Redesigning an antibody against an anti-sigma B factor antagonist

The starting design is an antibody Fv that rests loops from both chains against an anti-sigma B factor antagonist from Mucilaginibacter, on a surface where the target's two ends lie together.

Target: MINIYKEDDANLLLNLDIQDANMGHADEFKAELTRLFDTHQRKKLILNFAHVQYIDSSFLGALVSVLKYVISFKSDIVLVGLRKDIHNLFALIRLDKVFKIYENFNEALA

Starting design: VH: QVQLQESGPGLVKPSQTLSLTCSFSGFSLTTYSNAVGWIRQPSGKGLEWLAHINYQDRKYYNPSLKSRLTISKDTSKNQVSLKITSVTAADTAVYFCAHRKNLIWVLDYWGQGTLVTVSS VL: DIQMTQSTSSLSASVGDRVTITCRASQSVKIALNWYQQKPGKAVKLLIYYINSLQSGVPSRFSGSGSGTDYTLTISSLQQEDFATYFCQQSLRLPFTFGQGTKLEIK

Computed backbone of the complex, before any changes:
């Protein structure tokens, strides 16, 4: 469900290839994202959410859990391409204060 | 299928305002990471990025020209406009509009360009 | 501002040649390095983005490489339609800047 788009010395650019980010995907997402982090030199993860149309609390919990894990290695998860309603949900529950969110990959790289 | 076309006045007198319009099809500036930018090329010279505007009406300007530039969009007409105030001969160029590829800042489709000459 | 330098302004080559065009950035642009082709009377065409990703419809004879500050565009076997001007461009930091161009001419 997670595809590597590009990689450089400091960043791993990932596409999240699901539309419905729900409880049914949460455990697999957490495991796959953690494995990619651990096997790619623990680089900063830049995760493209552009295909995500729906997200629930279980998937959000998985995402926050991976964030806590990667922060412990002084790395980060950065989000790009959030649709307007998904971004509004993040703002409503204050996850926009927890995650760095950019409009595109280039801004996240800078 | 993405297409863009510039239109402009052809000739502008010094100190006047240059107005350019980009008409486009094959995408929309209402949803999902689309943006349109303006680039110019003086005769025999390189390309200079001027400005871009995205689907959220966020506007970006070349800092060296920011005080003279205004970019805007009309999403109902699929148009983007650029105004350059107080023009001089240095503003004589071919002006292009271009589509930014979604999520990646690169100009994947360009218009043919329109020549604008600033002359008294 | 990040300056993009194409040290060669004009290059002569024959059909079938391997051609390399270079671009240097005044500081690292990471992967945010793109290549464009310009022919007189035609729209500018994106060839390569993010150093080495080929734009849809671009022939596989075009390739890109580089890292840090030094980047290259390579045409493995030059074709008649490849005679044009080639620009590199950085898109990491505003203002987004272009190289001066390298004109590829028939020998």
């Amino acid at each position: 469900m997670i595809n590597i788009y590009k990689e450089d010395d400091a960043n791993l650019l990932l596409n999240l290839d699901i539309q419905d980010a729900n409880m049914g995907h949460a455990d697999e997402f957490k495991a796959e994202l953690t494995r990619l982090f651990d096997t790619h030199q623990r680089k900063k993860l830049i995760l493209n959410f552009a295909h995500v149309q729906y997200i629930d609390s279980s998937f959000l919990g998985a995402l926050v859990s991976v964030l806590k894990y990667v922060i412990s290695f002084k790395s980060d998860i950065v989000l790009v391409g959030l649709r307007k309603d998904i971004h509004n949900l993040f703002a409503l529950i204050r996850l926009d204060k927890v995650f760095k969110i950019y409009e595109n990959f280039n801004e996240a790289l800078a | 299928q993405v297409q863009l076309q510039e239109s402009g006045p052809g000739l502008v007198k010094p100190s006047q305002t240059l107005s350019l319009t980009c008409s486009f099809s094959g995408f929309s500036l209402t949803t999902y990471s689309n943006a349109v930018g303006w680039i110019r090329q003086p005769s025999g010279k390189g390309l200079e990025w001027l400005a871009h505007i995205n689907y959220q009406d966020r506007k970006y300007y070349n800092p060296s020209l920011k005080s003279r530039l205004t970019i805007s969009k009309d999403t109902s007409k699929n148009q983007v406009s650029l105004k350059i105030t107080s023009v001089t001969a240095a503003d004589t160029a071919v002006y292009f509009c271009a589509h930014r590829k979604n999520l990646i800042w690169v100009l994947d489709y360009w218009g043919q360009g329109t020549l604008v000459t600033v002359s008294s | 501002d990040i300056q993009m330098t194409q040290s060669t302004s004009s290059l002569s080559a024959s059909v079938g040649d391997r051609v390399t065009i270079t671009c240097r950035a005044s500081q690292s642009v990471k992967i945010a390095l793109n290549w464009y082709q310009q022919k007189p009377g035609k729209a500018v065409k994106l060839l390569i983005y993010y150093i080495n990703s080929l734009q849809s419809g671009v022939p596989s004879r075009f390739s890109g490489s580089g890292s840090g500050t030094d980047y290259t565009l390579t045409i493995s076997s030059l074709q008649q339609e490849d005679f044009a001007t080639y620009f590199c461009q950085q898109s990491l930091r505003l203002p987004f800047t272009f190289g001066q161009g390298t004109k590829l001419e028939i020998k």

Numbering is sequential along each chain. Antibody residues are marked VH or VL, and unmarked residues belong to the target. All structures and outcomes here are computed predictions, untested by experiment.

In the third VH loop, VH Leu103 makes a backbone-to-backbone hydrogen bond with Phe105, VH Ile104 leans on Tyr5, and VH Trp105 meets Asn106. VL gathers around Lys6, Asn106 and Leu109. Each round alters the working design, the best so far, and is compared with it.

What does VH Tyr60→His/VH Ile104→Arg do? The tyrosine hydrogen-bonds to Glu107, and the isoleucine lies against Tyr5. The pair ranks far worse and is dropped. No reliable pose emerges. A long, charged side chain may fit poorly beside Tyr5, but either change could be responsible.

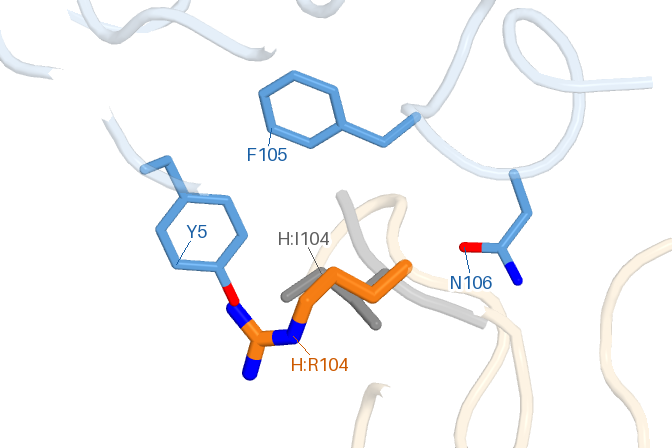
VH Ile104→Arg on the earlier pose, with the old side chain gray, the new one orange, and target Tyr5, Phe105 and Asn106 blue. In every panel, a dashed line is a polar contact in that particular model; the discussion ignores those that don't recur across predictions.

How about VH Leu103→His/VL Asn52→Gln? The leucine pairs with the Phe105 backbone, while the asparagine hydrogen-bonds to Lys6. This is computed to be strongly unfavorable, so the starting design stays. The antibody's placement becomes uncertain, leaving no contacts to explain the loss.

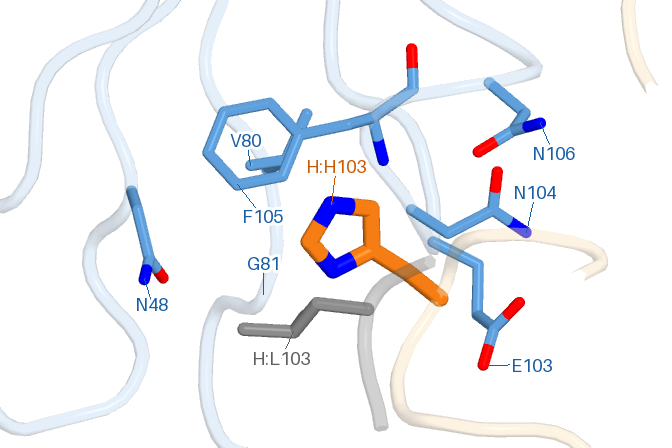
VH Leu103→His on the earlier pose, near target Asn48 and Phe105.

What comes of VH Gln56→Tyr/VH Leu107→Phe? The glutamine only grazes Glu103, and the leucine has no lasting target contact. The result ranks better and becomes the working design. The new tyrosine lies against Lys84, plausibly a good match between a ring and lysine's hydrocarbon stem, while the phenylalanine still makes no steady contact. VH Arg58 takes over the Glu103 salt bridge from VH Arg100, VH Leu103 reaches Asn48, and VH Trp105 reaches Glu107. Neither change can be credited alone.

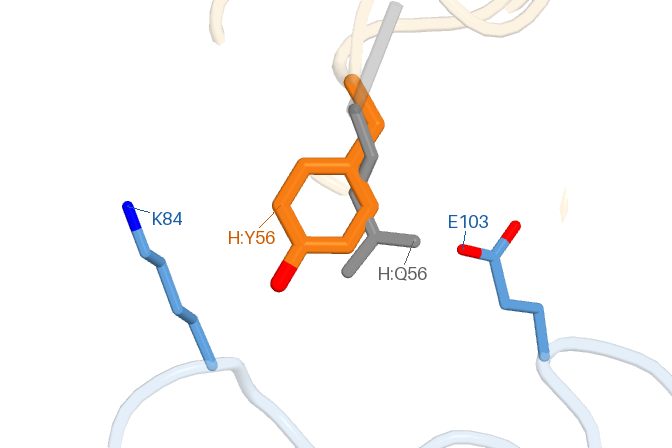
VH Gln56→Tyr with target Lys84 and Glu103.

How does VH Tyr60→Asn/VL Ile31→Val fare? The tyrosine now just brushes Glu103 and Glu107, and the isoleucine rests on Lys6 and Leu109. The pair ranks far worse and is set aside. Without a dependable pose, the cause is unclear.

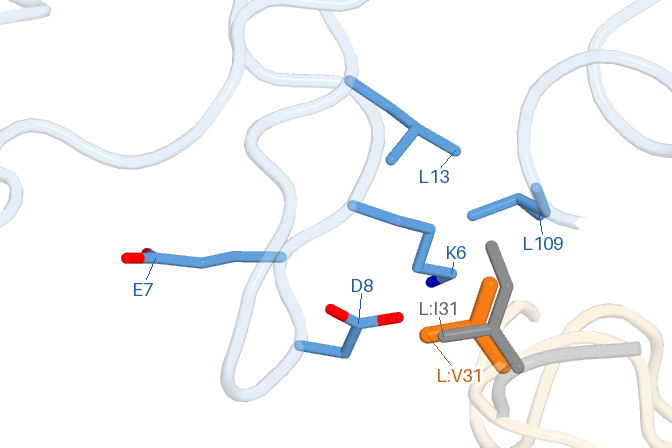
VL Ile31→Val with target Lys6, Asp8 and Leu109.

And VL Ile31→Val alone? Shortening this contact with Lys6 and Leu109 is computed to be unfavorable, though less so than the pair. Valine keeps Lys6 but loses Leu109, and a new hydrogen bond from VH Tyr55 to Glu103 does not compensate. Isoleucine stays, its extra carbon apparently needed to reach the hydrophobic Leu109.

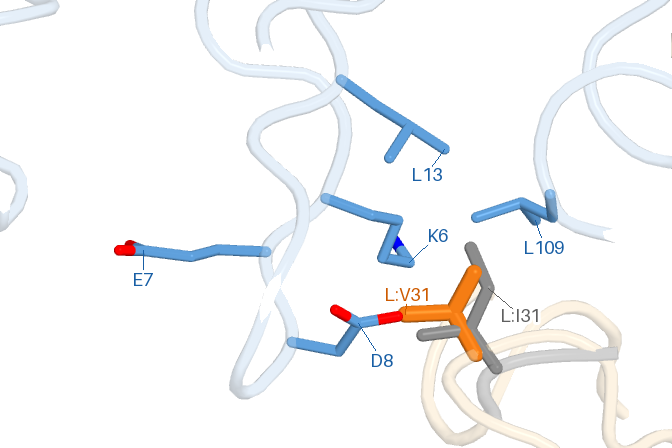
VL Ile31→Val alone, beside target Lys6, Leu13 and Leu109.

What happens with VL Ser53→Asn? The serine hydrogen-bonds to Lys6. The variant ranks far worse and is discarded. Asparagine keeps that bond, and VH Tyr60 gains one to Glu107, so the contacts do not explain the drop.

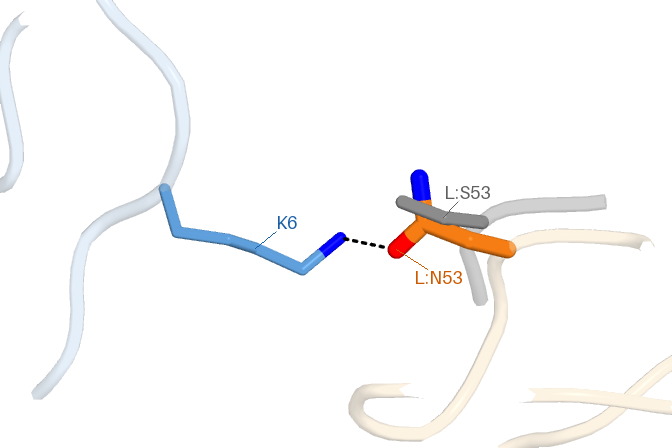
VL Ser53→Asn beside target Lys6.

What about VL Tyr50→Asn? This tyrosine touches Tyr5, Lys6, Phe105 and Asn106, and hydrogen-bonds to the last. The change ranks worse, so tyrosine remains. Asparagine offers only a hydrogen bond to Tyr5. Although VH Tyr56 gains a bond to the Lys84 backbone, losing a ring that spans both ends of the target probably matters more.

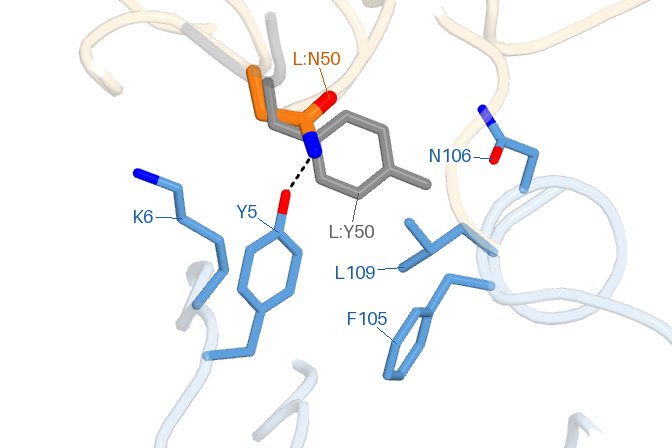
VL Tyr50→Asn among target Tyr5, Lys6, Phe105 and Asn106.

Where does VH Leu103→Phe lead? Leucine nestles against Asn48 and Phe105 while making its backbone bond. The swap is computed to be unfavorable and is not kept. Phenylalanine preserves those contacts and adds Ala50, with new hydrogen bonds from VH Tyr56 to the Leu82 backbone and from VH Tyr60 to Glu103 and Glu107. The ring may fit less comfortably, but the contacts alone do not account for the result.

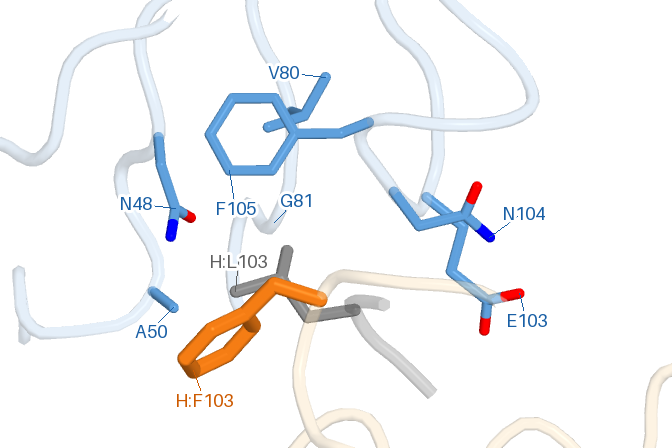
VH Leu103→Phe with target Asn48, Ala50 and Phe105.

What is the effect of VH Asn54→Lys/VL Lys30→Phe? The asparagine hydrogen-bonds to Glu103, and the original lysine to the Leu109 backbone. This round ranks far worse, gives no trustworthy pose and is dropped. A phenylalanine side chain cannot replace lysine as a hydrogen-bond donor, which may contribute, though the two changes cannot be separated.

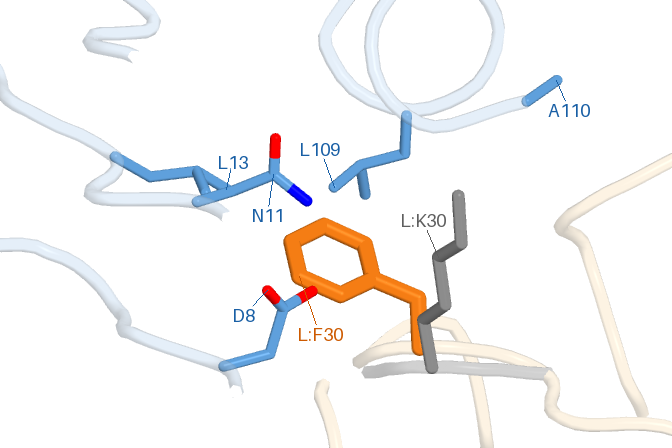
VL Lys30→Phe on the earlier pose, near target Leu109 and Ala110.

How does VL Tyr50→Arg compare? Again the ring being replaced contacts Tyr5, Lys6, Phe105 and Asn106. Arginine is computed to be highly unfavorable and is rejected. No clear pose is found. Besides losing the aromatic surface, it may place a repelling positive charge near Lys6.

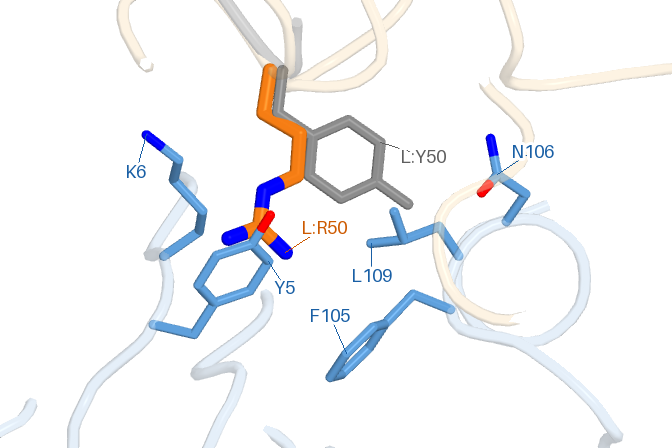
VL Tyr50→Arg on the earlier pose, with target Tyr5, Lys6 and Asn106.

What follows from VH Leu103→Lys/VH Trp105→Ser? The leucine sits against Asn48 and Phe105. The tryptophan covers Asn104, Asn106 and Glu107, with a backbone hydrogen bond to Asn106. Together the changes rank better, and both are carried forward. Lysine keeps the backbone pairing and lies along Tyr5 and Phe105, while serine hydrogen-bonds to Asn104 and touches Asn106. VH Tyr32 now meets Ala50 and Glu103, and VH Asn102 bonds to Glu103. Removing the bulky tryptophan may let the loops settle closer, but this round does not isolate that effect.

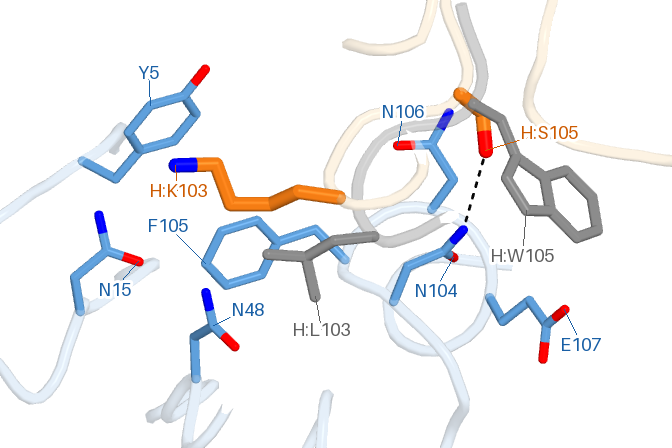
VH Leu103→Lys/VH Trp105→Ser with target Tyr5, Asn104, Phe105 and Asn106.

What does VH Tyr56→Asp bring? The tyrosine rests on Lys84. Its replacement ranks far worse and is abandoned. Aspartate could in principle pair with lysine, yet no reliable pose appears. It may be too short to replace the ring's contact, or be repelled by nearby Glu103.

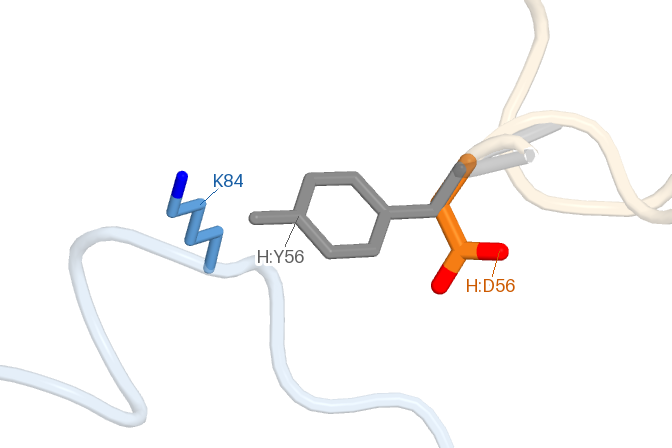
VH Tyr56→Asp on the earlier pose, beside target Lys84.

What about VH Tyr60→Asn by itself? Here the tyrosine makes only glancing contact with Glu107. The change is computed to be favorable and joins the working design. Asparagine has no steady target contact, but VH Asn54 gains a hydrogen bond to Glu103 and VH Arg58 a salt bridge to Glu107. The smaller residue may give its neighbors room. Its poor showing alongside VL Ile31→Val, in an earlier design, suggests that context matters.

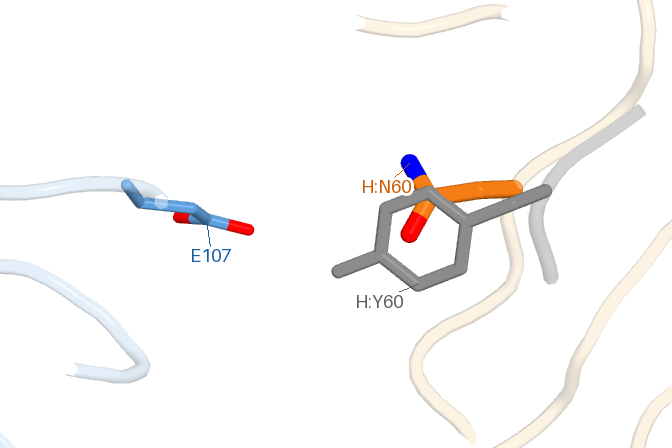
VH Tyr60→Asn near target Glu107.

How does VL Asn52→Asp turn out? The asparagine hydrogen-bonds to Lys6. The variant ranks far worse, so asparagine stays. Aspartate does form a salt bridge with Lys6, but across the interface VH Tyr32 and VH Asn102 lose their hydrogen bonds to Glu103, and VH Tyr32 no longer lies against it. The new charge pair may pull the antibody out of position.

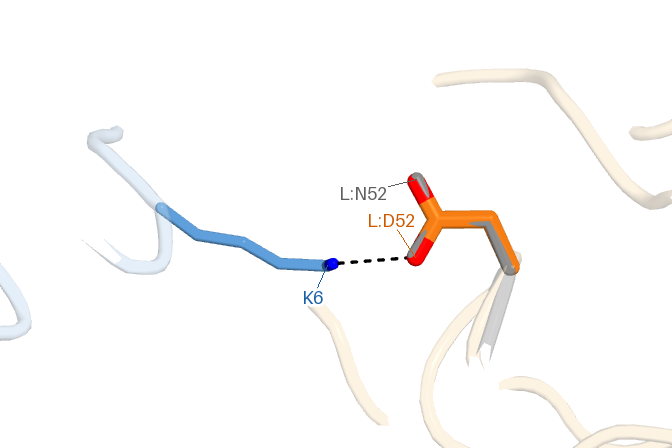
VL Asn52→Asp beside target Lys6, with the old binder laid onto the new pose.

And VH Arg58→Lys? The arginine forms salt bridges with Glu103 and Glu107. The two designs rank about the same, and arginine is retained. Lysine bridges only to Glu107, suggesting that a positive charge there may be enough without reaching both glutamates.

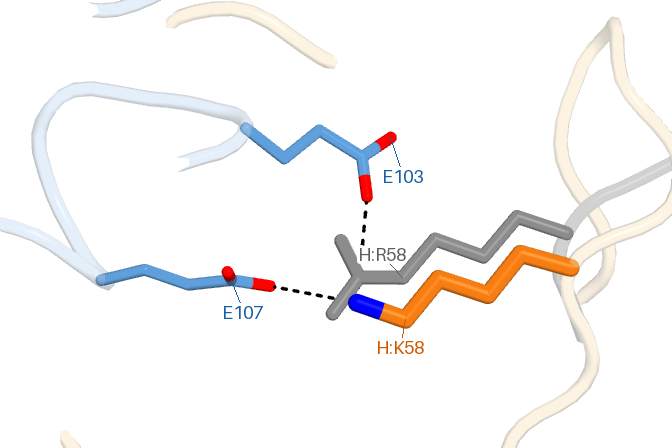
VH Arg58→Lys with target Glu103 and Glu107.

What happens with the reversal VH Lys103→Leu? The lysine lies along Tyr5 and Phe105 and pairs with the Phe105 backbone. Leucine ranks better and is adopted. It keeps both Phe105 interactions and trades Tyr5 for Asn48, where a compact, uncharged side chain probably fits well. This also suggests that VH Trp105→Ser drove the earlier joint gain, although VH position 60 has changed since.

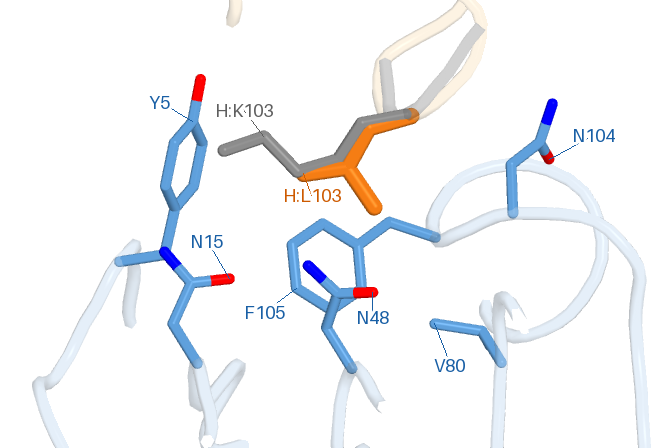
VH Lys103→Leu among target Tyr5, Asn48 and Phe105.

What does VH Ile104→Gly do? The isoleucine presses against Tyr5 and makes a backbone hydrogen bond to Asn106. Glycine is computed to be strongly unfavorable and is not kept. The backbone bond survives, but this position loses Tyr5. VH Leu103 picks up Tyr5 and VH Ser105 bonds to Asn104, apparently too little to offset the missing hydrophobic bulk and a possibly looser loop.

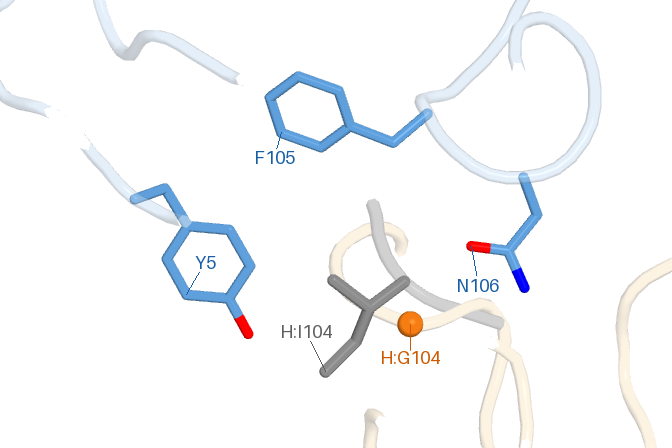
VH Ile104→Gly with target Tyr5, Phe105 and Asn106.

How about VH Ile104→Thr/VL Ser53→Asp? The isoleucine holds Tyr5 and Asn106 as before, and the serine bonds to Lys6. The pair ranks far worse and is dropped. Threonine keeps the backbone bond but loses Tyr5, while aspartate hydrogen-bonds to Tyr5 and forms a salt bridge with Lys6. VL Tyr50 gains Phe105, but VH Tyr56 loses its bond to the Lys84 backbone and VL Ile31 loses Asp8. Both positions have also fared badly when changed alone, so either could be responsible.

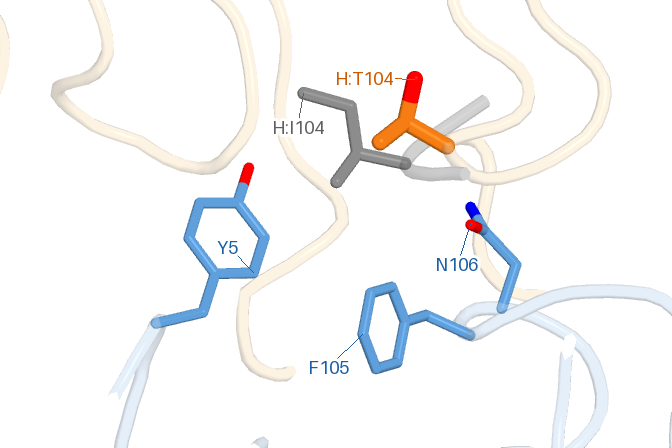
VH Ile104→Thr with target Tyr5, Phe105 and Asn106.

The best design overall carries VH Gln56→Tyr/VH Tyr60→Asn/VH Trp105→Ser/VH Leu107→Phe, with VL unchanged. It ranks far better than the start, and its interface is predicted with confidence.

Final design: VH: QVQLQESGPGLVKPSQTLSLTCSFSGFSLTTYSNAVGWIRQPSGKGLEWLAHINYYDRKNYNPSLKSRLTISKDTSKNQVSLKITSVTAADTAVYFCAHRKNLISVFDYWGQGTLVTVSS VL: DIQMTQSTSSLSASVGDRVTITCRASQSVKIALNWYQQKPGKAVKLLIYYINSLQSGVPSRFSGSGSGTDYTLTISSLQQEDFATYFCQQSLRLPFTFGQGTKLEIK

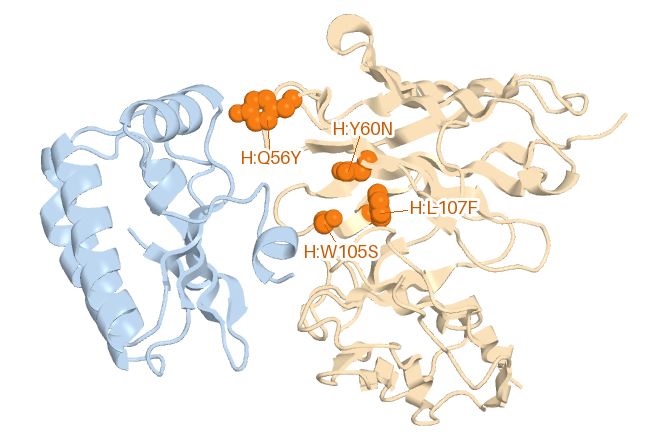
The final complex, with the target pale blue, the binder pale orange and side chains that differ from the start as orange spheres.

For this target, the predictions favor a hydrophobic center around Tyr5, Phe105 and Leu109. That means leucine at VH 103 with its backbone paired to Phe105, isoleucine at VH 104 against Tyr5, tyrosine at VL 50 spanning Tyr5, Lys6 and Asn106, and isoleucine at VL 31 reaching Leu109. Around that center they favor tyrosine at VH 56 against Lys84, a positive charge at VH 58 facing Glu107, and hydrogen bonds to Glu103 from VH Tyr32, VH Asn54 and VH Asn102. Small polar residues appear to suit VH 60 and VH 105 in this setting.

The predictions disfavor trimming the central side chains, putting a ring at VH 103, or placing an acid at VH 56. Beside Lys6 they prefer the neutral VL Asn52 and VL Ser53: each variant that gains a salt bridge there ranks far worse, so a new charge pair should be judged by what happens to the rest of the interface.